# Substitutions in a minibinder against ClpS

The target is the Clp protease protein ClpS from Planctomycetia.

Target sequence: MSTRPPFRRSTNRLNRFGGRPTSSLGRSAPRYKVILHRAHDKDLPFVVRTLRRLTHFADAEATFRMWDAYHNGRTLVLVTHLERAELYVEQFGEHGLAASVEPA

Starting binder sequence: MSIKEKIEIAEKIQDKLDEKWYEIVKELKNPKISEKKRKIYEKLLEIVDIALTKIERLLMILYELLANQ

Structure prediction before any mutation:
Amino acid sequence: MSTRPPFRRSTNRLNRFGGRPTSSLGRSAPRYKVILHRAHDKDLPFVVRTLRRLTHFADAEATFRMWDAYHNGRTLVLVTHLERAELYVEQFGEHGLAASVEPA
Amino acid sequence: MSIKEKIEIAEKIQDKLDEKWYEIVKELKNPKISEKKRKIYEKLLEIVDIALTKIERLLMILYELLANQ
């Protein structure tokens, strides 16, 4: 029953960002890492389900990322442009998961 | 093909998809958009978002491979 809800709800948030992320000259925009942090207050299957919902990862990849975050305190989820990276962090936060953006 | 060359290709694909993503979002921001057009653009946005997520996953993998080279 759960669809990928973020893009419909995120349409309002996309309005806040507006504009194209590339800034000048046709060069590639800078890329950012989306980092998921260890969740101390969520069970591990919940983290896997959230990863699959937000990223379309297959079960094995989502499970690996969950274990990576659990054991190492953080995991690299995706690499993307700033506006989409901030959207992923916001979406993780809506599910009670801490995430951050770092330059790639 | 090197990992770095694969990254460059993937980044070009991401840029093209991101342009389409922003164009679709711009159309959805139009308060005068008809409901029929809104439903069409929402479906297109979902398709582009899925394709973008696949490229973003690929870039994550490639960046990790480069870091371990």

All structures and binding effects here are computed rather than measured, and they may be mistaken.

1. Binder Glu11 rests against target Arg31 and shares a backbone hydrogen bond with it, so what comes of shortening Glu11 to Asp? Predicted affinity falls, and the starting sequence remains the working design. Asp11 forms a salt bridge with Arg31, but binder Asp18 and Trp21 lose packing against target His81 and Arg84, respectively. The shorter acid may reach its partner at the expense of the fit elsewhere.

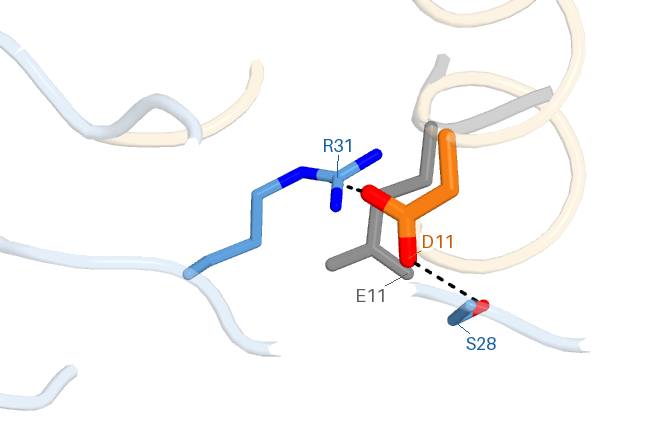
Glu11 to Asp near target Ser28 and Arg31, with the old side chain gray, the new one orange and target residues blue. In every panel, a dashed line is a polar contact in that particular model; the text counts only contacts that most of the models share.

2. What if Asp49, on the binder's second helix, gives up its salt bridges to target Arg4 and Arg84 through the substitution Asp49 to Gln? The variant is inferior by the score and is set aside. Gln49 only grazes target His56, which suggests that a neutral amide is a poor replacement for a negative charge beside these arginines.

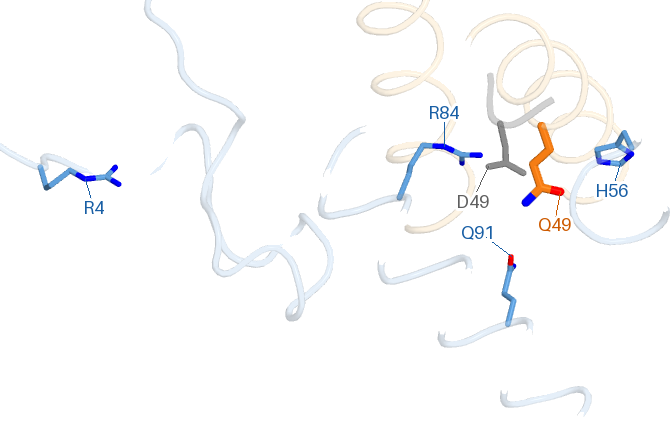
Asp49 to Gln, with target Arg4, His56, Arg84 and Gln91.

3. Binder Glu46 has no lasting contact with the target, so does reversing its charge, Glu46 to Lys, matter? Predicted affinity is about the same, and Glu46 stays. Lysine finds no steady partner either, which probably explains why either charge is tolerated.

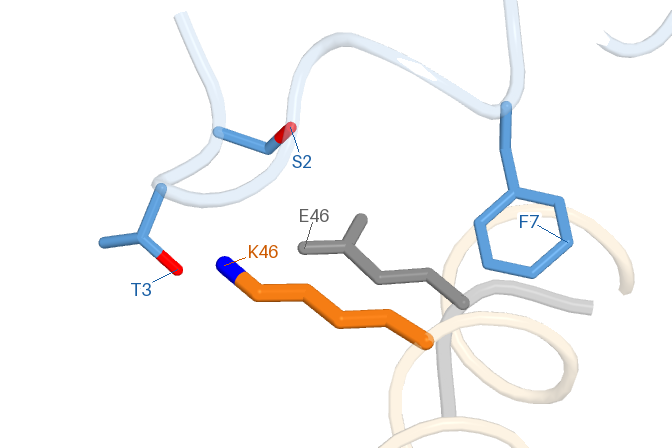
Glu46 to Lys, with target Ser2, Thr3 and Phe7.

4. How does the binder fare with Glu11 to Asp, beside target Arg31, together with Asp18 to Glu, where the aspartate packs against and hydrogen bonds to target His81? It is expected to be a much weaker binder, and neither substitution is kept. The model cannot place it reliably, so its contacts are unknown. The loss exceeds that of step 1, suggesting that Glu18 adds harm in this combination.

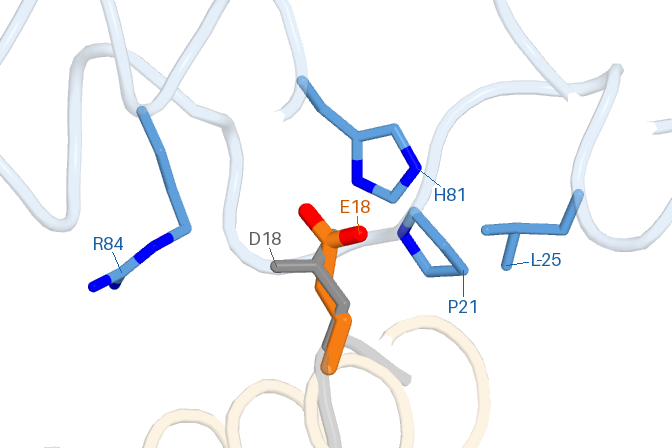
Asp18 to Glu, with target Pro21, Leu25, His81 and Arg84.

5. Binder Leu45 lies against target Phe7, so what does Leu45 to Tyr do? Predicted affinity rises sharply, and this becomes the working design. Tyr45 touches both Pro6 and Phe7 in the target loop, while binder Leu28 also reaches Phe7 and binder Lys29 meets target Leu14. Aromatic rings pack well against proline and phenylalanine, so the broader surface likely holds this loop better.

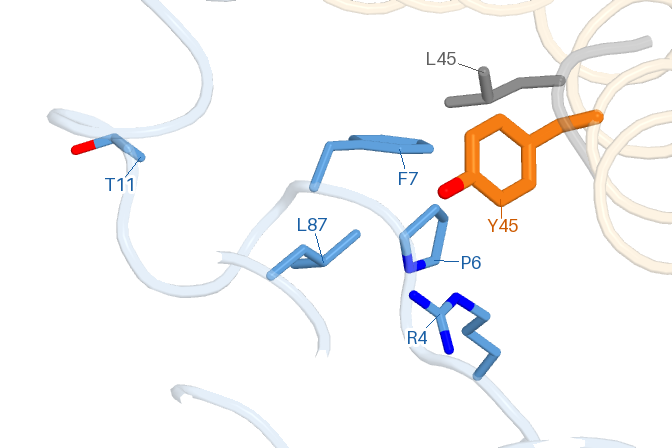
Leu45 to Tyr, with target residues including Pro6, Phe7 and Leu87.

6. With Tyr45 in the binder and Glu11 still packed and hydrogen bonded against target Arg31, what is the effect of Glu11 to Asp? The variant is far inferior by the score, so Glu11 remains. Asp11 adds a salt bridge to Arg31 and touches target Ser28, but binder Gln14 loses its bond to the target Val79 backbone, and binder Tyr22 its packing against target Glu83. Again, a local gain seems to cost contacts farther along the helix.

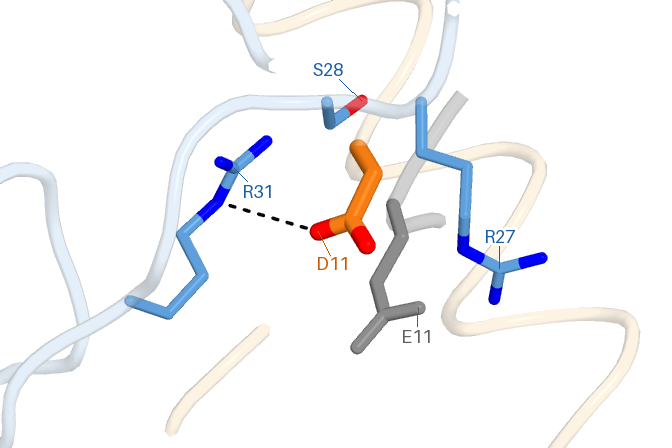
Glu11 to Asp, with target Arg27, Ser28 and Arg31.

7. Binder Glu19 now leans on target Thr22, so what follows from Glu19 to Thr? Predicted affinity is essentially unchanged, and the working design keeps Glu19. Threonine makes no persistent target contact, while binder Met60 gains one with target Val79. The contact with Thr22 probably contributes little.

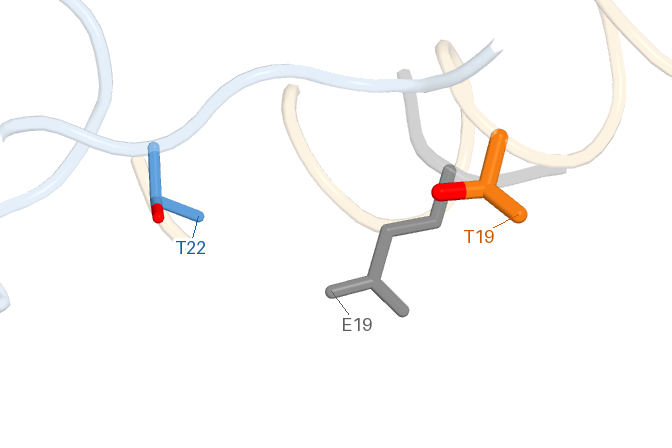
Glu19 to Thr, with target Thr22.

8. Binder Asp49 still pairs with target Arg4 and Arg84, so how does Asp49 to Gln play out in the present working design? The result is expected to be a weaker binder and is dropped. Gln49 hydrogen bonds to Arg84 and touches target Met1, but the salt bridges are gone. A neutral hydrogen bond apparently cannot replace the attraction between opposite charges here.

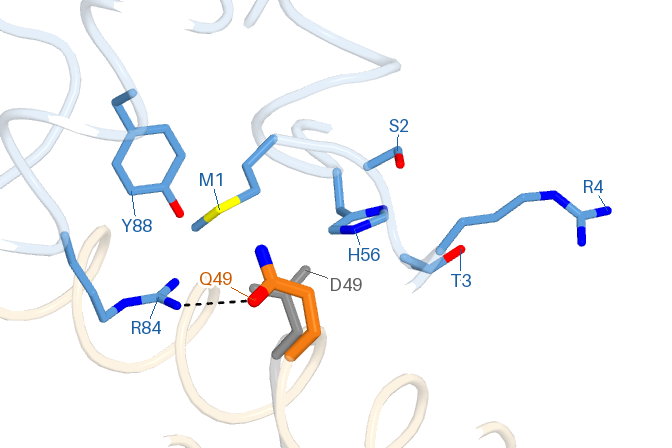
Asp49 to Gln, with target residues including Met1, Arg4 and Arg84.

9. What happens with Tyr22 to Glu and Tyr45 to Leu, given that binder Tyr22 touches target Phe17 and hydrogen bonds to target Glu83, while Tyr45 covers target Pro6 and Phe7? Predicted affinity falls steeply, and both tyrosines stay. Neither replacement holds a steady target contact. Undoing step 5 could account for much of the loss, so the cost of Glu22 is unclear, although an acid might be repelled by Glu83.

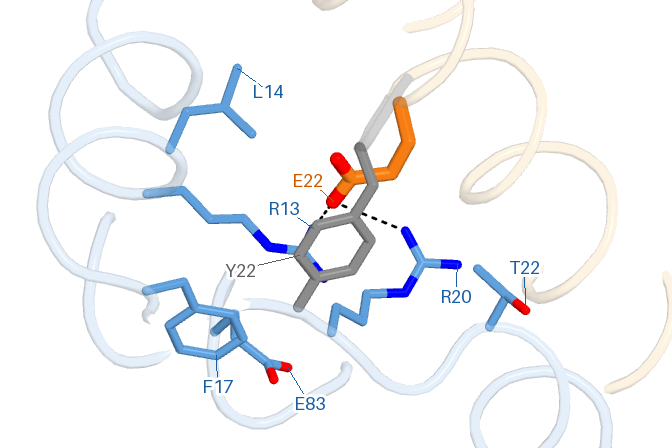
Tyr22 to Glu, with target residues including Phe17, Arg20 and Glu83.

10. What does Asp49 to Pro do at the binder position that pairs with target Arg4 and Arg84? It is far inferior by the score and is not carried forward. Pro49 merely brushes target His56, and binder Trp21 and Tyr22 lose packing against target Arg84 and Glu83, respectively. Besides lacking charge, proline cannot donate a helical backbone hydrogen bond, which may explain why it costs more than glutamine.

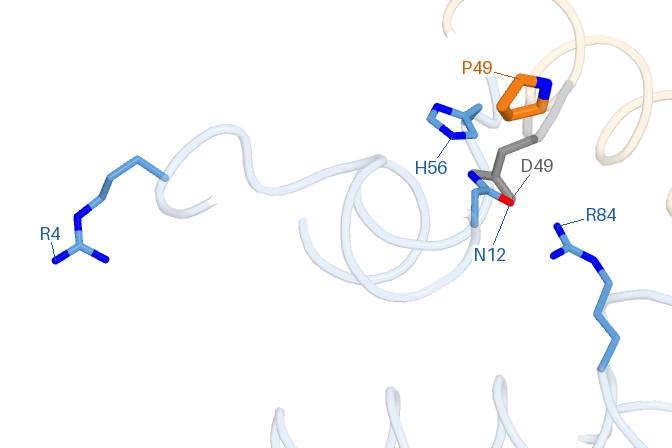
Asp49 to Pro, with target Arg4, Asn12, His56 and Arg84.

11. Binder Arg57 lies against target Phe57 and forms a salt bridge with target Glu61, so how does Arg57 to Glu fare? Predicted affinity falls, and the arginine is retained. The glutamate still touches Phe57 but puts a negative charge close to Glu61. Since that packing survives, the likely cause is attraction turning into repulsion.

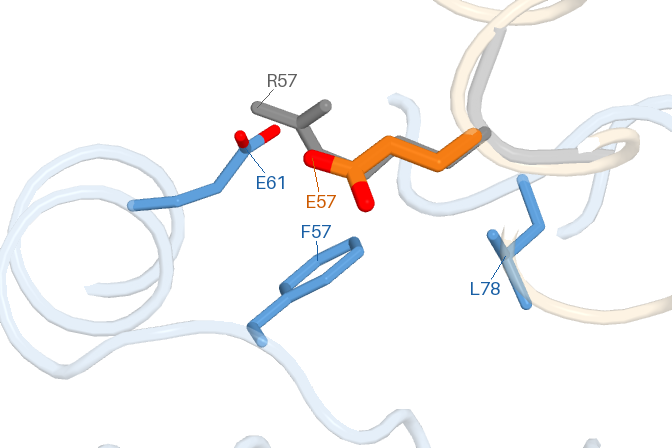
Arg57 to Glu, with target Phe57, Glu61 and Leu78.

12. Binder Leu52 touches target Arg84, while binder Glu56 forms a salt bridge with that arginine, packs along target Leu78 and hydrogen bonds to target Val79, Thr80 and Tyr88. What comes of combining Leu52 to Tyr with Glu56 to Asp? The variant is expected to be a far weaker binder and is discarded. Tyr52 touches target His81 and Arg84, but Asp56 keeps only the salt bridge. Lost contact with the target strand is a plausible cause, though the shorter acid and the bulkier ring cannot be judged separately.

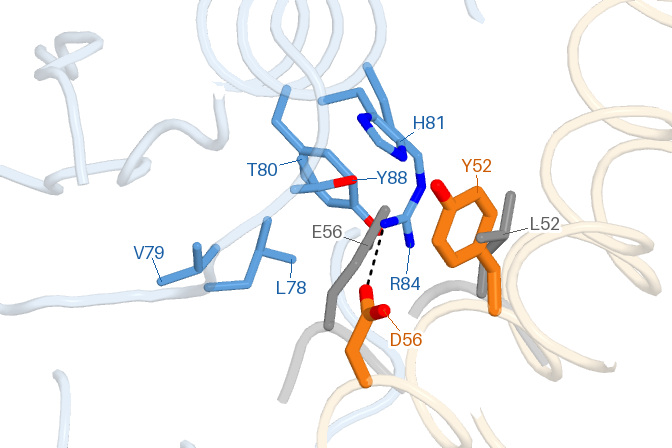
Glu56 to Asp and Leu52 to Tyr, with target Leu78 through His81, Arg84 and Tyr88.

13. The ring of binder Trp21 sits against target Arg84, so what is the result of Trp21 to Val? The variant is inferior by the score, and Trp21 stays. Valine touches target Phe17 instead, and binder Tyr22 and Leu28 lose packing against target Glu83 and Phe7, respectively. A small branched side chain probably cannot reproduce the reach and broad face that tryptophan offers arginine.

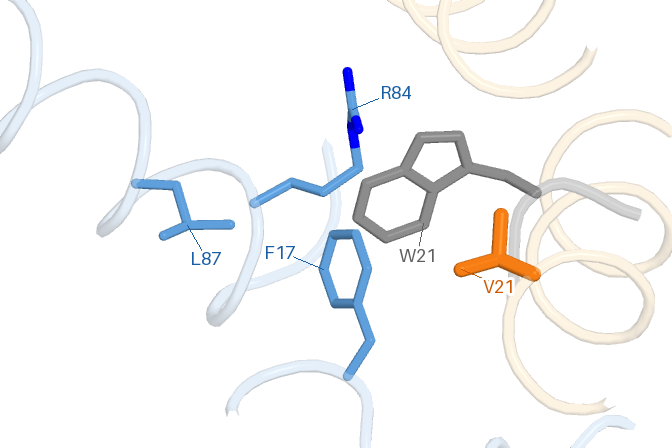
Trp21 to Val, with target Phe17, Arg84 and Leu87.

14. How do Asp49 to Asn and Leu52 to Trp work together, where the aspartate pairs with target Arg4 and Arg84 and the leucine rests against Arg84? Predicted affinity falls a long way, and neither is adopted. Asn49 hydrogen bonds to Arg84, Trp52 touches target Thr80 and Arg84, and the binder shifts, moving its Glu11 from target Arg31 to Arg27. Both lost charge and added bulk may contribute.

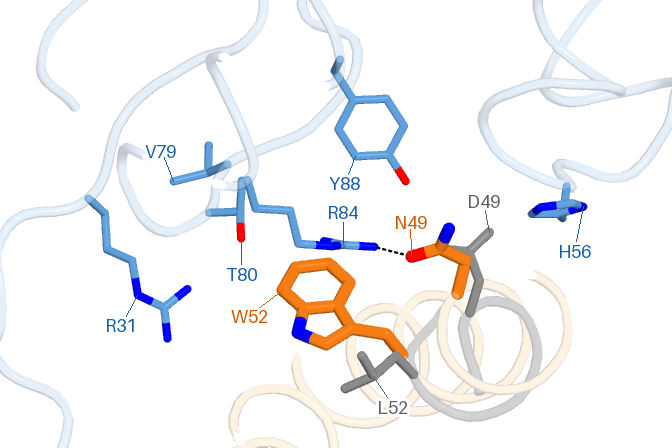
Asp49 to Asn and Leu52 to Trp, with the old binder overlaid on the new pose near target Arg31, Thr80 and Arg84.

15. Binder Met60 nestles against target Arg65, Leu76 and Leu78, so what does Met60 to Tyr bring? A much weaker binder is expected, and methionine stays. Tyr60 still touches both leucines and hydrogen bonds to Arg65, so the contacts do not explain the loss. Perhaps flexible methionine fits this surface better than a rigid ring.

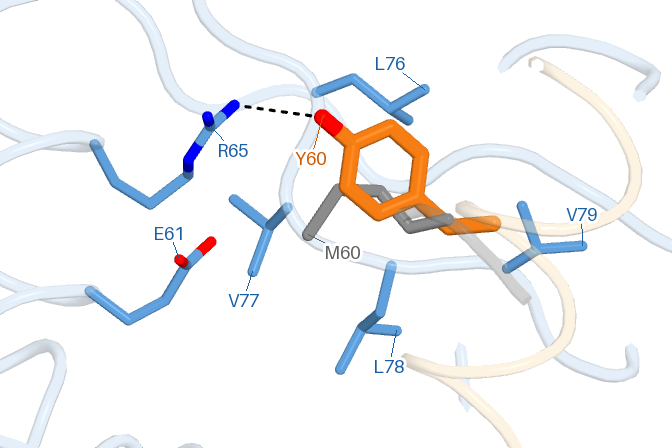
Met60 to Tyr, with target residues including Arg65, Leu76 and Leu78.

16. What about Trp21 to Tyr with Glu64 to Trp, when binder Trp21 touches target Arg84, and binder Glu64 touches target Leu76 and forms a salt bridge with target Arg65? The pair is far inferior by the score and is left behind. The binder shifts, Tyr21 meets target Phe17 instead of Arg84, and Trp64 finds no stable partner. The move at position 21 echoes step 13, but neither substitution can be singled out as the cause.

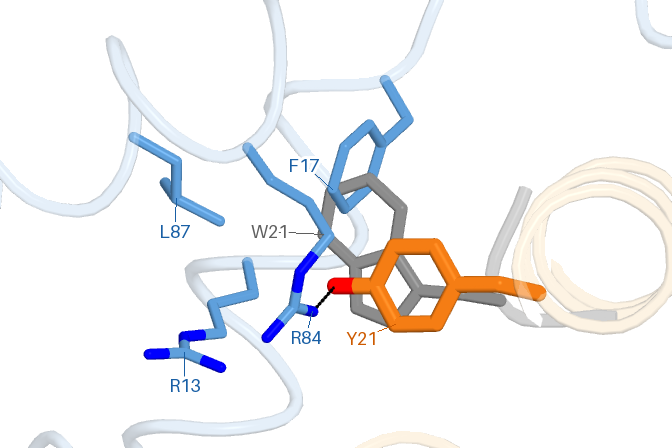
Trp21 to Tyr, with target Arg13, Phe17, Arg84 and Leu87.

17. Binder Glu11 contacts target Arg31 and binder Lys26 only skims target Gly18, so what results from Glu11 to Asp plus Lys26 to Met? Predicted affinity falls sharply, leaving the working design unchanged. Asp11 adds a salt bridge to Arg31, Met26 has no lasting target contact, and binder Gln14 loses its bond to the target Val79 backbone. The resemblance to step 6 suggests that Asp11 is enough to explain the loss.

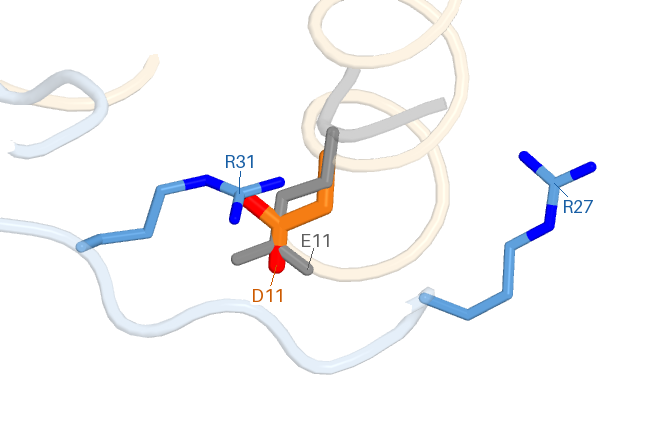
Glu11 to Asp, with target Arg27 and Arg31.

18. Binder Gln14 touches target His81 and hydrogen bonds to target Arg31 and the Val79 backbone, while binder Glu64 engages target Arg65 and Leu76. What follows from Gln14 to Arg with Glu64 to Ala? Predicted affinity rises, and both enter the working design. Arg14 hydrogen bonds to target Ser28 and lies against Arg31 despite their like charges, while Ala64 has no steady contact. The binder shifts: its Glu11 and Asp15 release Arg31, its Asp18 forms a salt bridge there, and its Trp21 reaches His81. The gain may come from this rearrangement, and it cannot be assigned to either substitution alone.

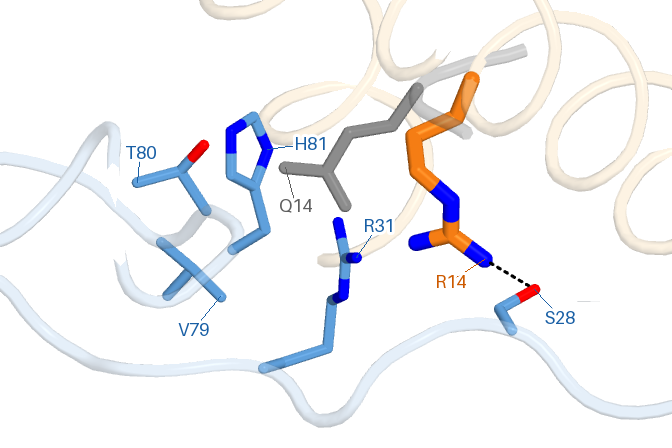
Gln14 to Arg, with target Ser28, Arg31, Val79, Thr80 and His81.

The best design overall carries Gln14 to Arg, Leu45 to Tyr and Glu64 to Ala. It is expected to be a much stronger binder than the start, and its interface is modelled with confidence.

Final binder sequence: MSIKEKIEIAEKIRDKLDEKWYEIVKELKNPKISEKKRKIYEKLYEIVDIALTKIERLLMILYALLANQ

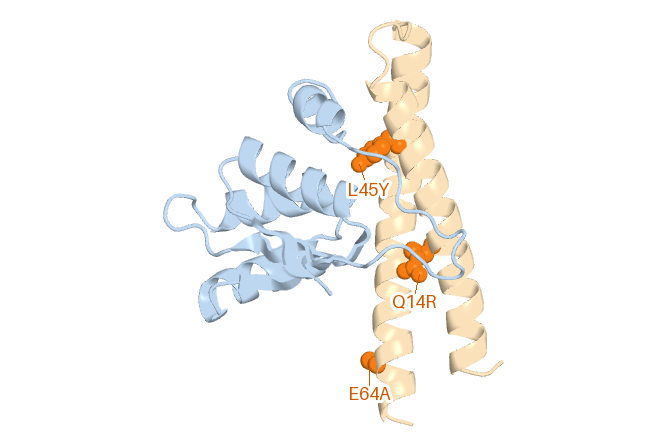
The whole final complex, with the target pale blue, the binder pale orange and side chains that differ from the start as orange spheres.

Against this target, the predictions favor aromatic side chains at particular binder positions. Tyrosine at 45, against target Pro6 and Phe7, gives the clearest gain from a single substitution. Tryptophan is preferred at 21, against target Arg84, and binder Tyr22 keeps its hydrogen bond to target Glu83, although it is never varied alone.

They also favor matched charges, with aspartate at binder position 49 beside target Arg84 and arginine at 57 beside target Glu61. Along the target strand around Val79, flexible Met60 suits the binder, as do Glu56 and nearby Leu52 on the weaker evidence of paired substitutions. Binder Arg14 and Ala64 are favored as a pair, while positions 19 and 46 tolerate the substitutions tried in the earlier pose.

The predictions argue against removing the charge at binder position 49, especially with proline, reversing the charge at 57, putting tyrosine at 60 and, less certainly, putting large rings at 52. Shortening binder Glu11 is disfavored wherever it is tried, even when it adds a salt bridge, so a new contact is best weighed against what the rest of the interface gives up.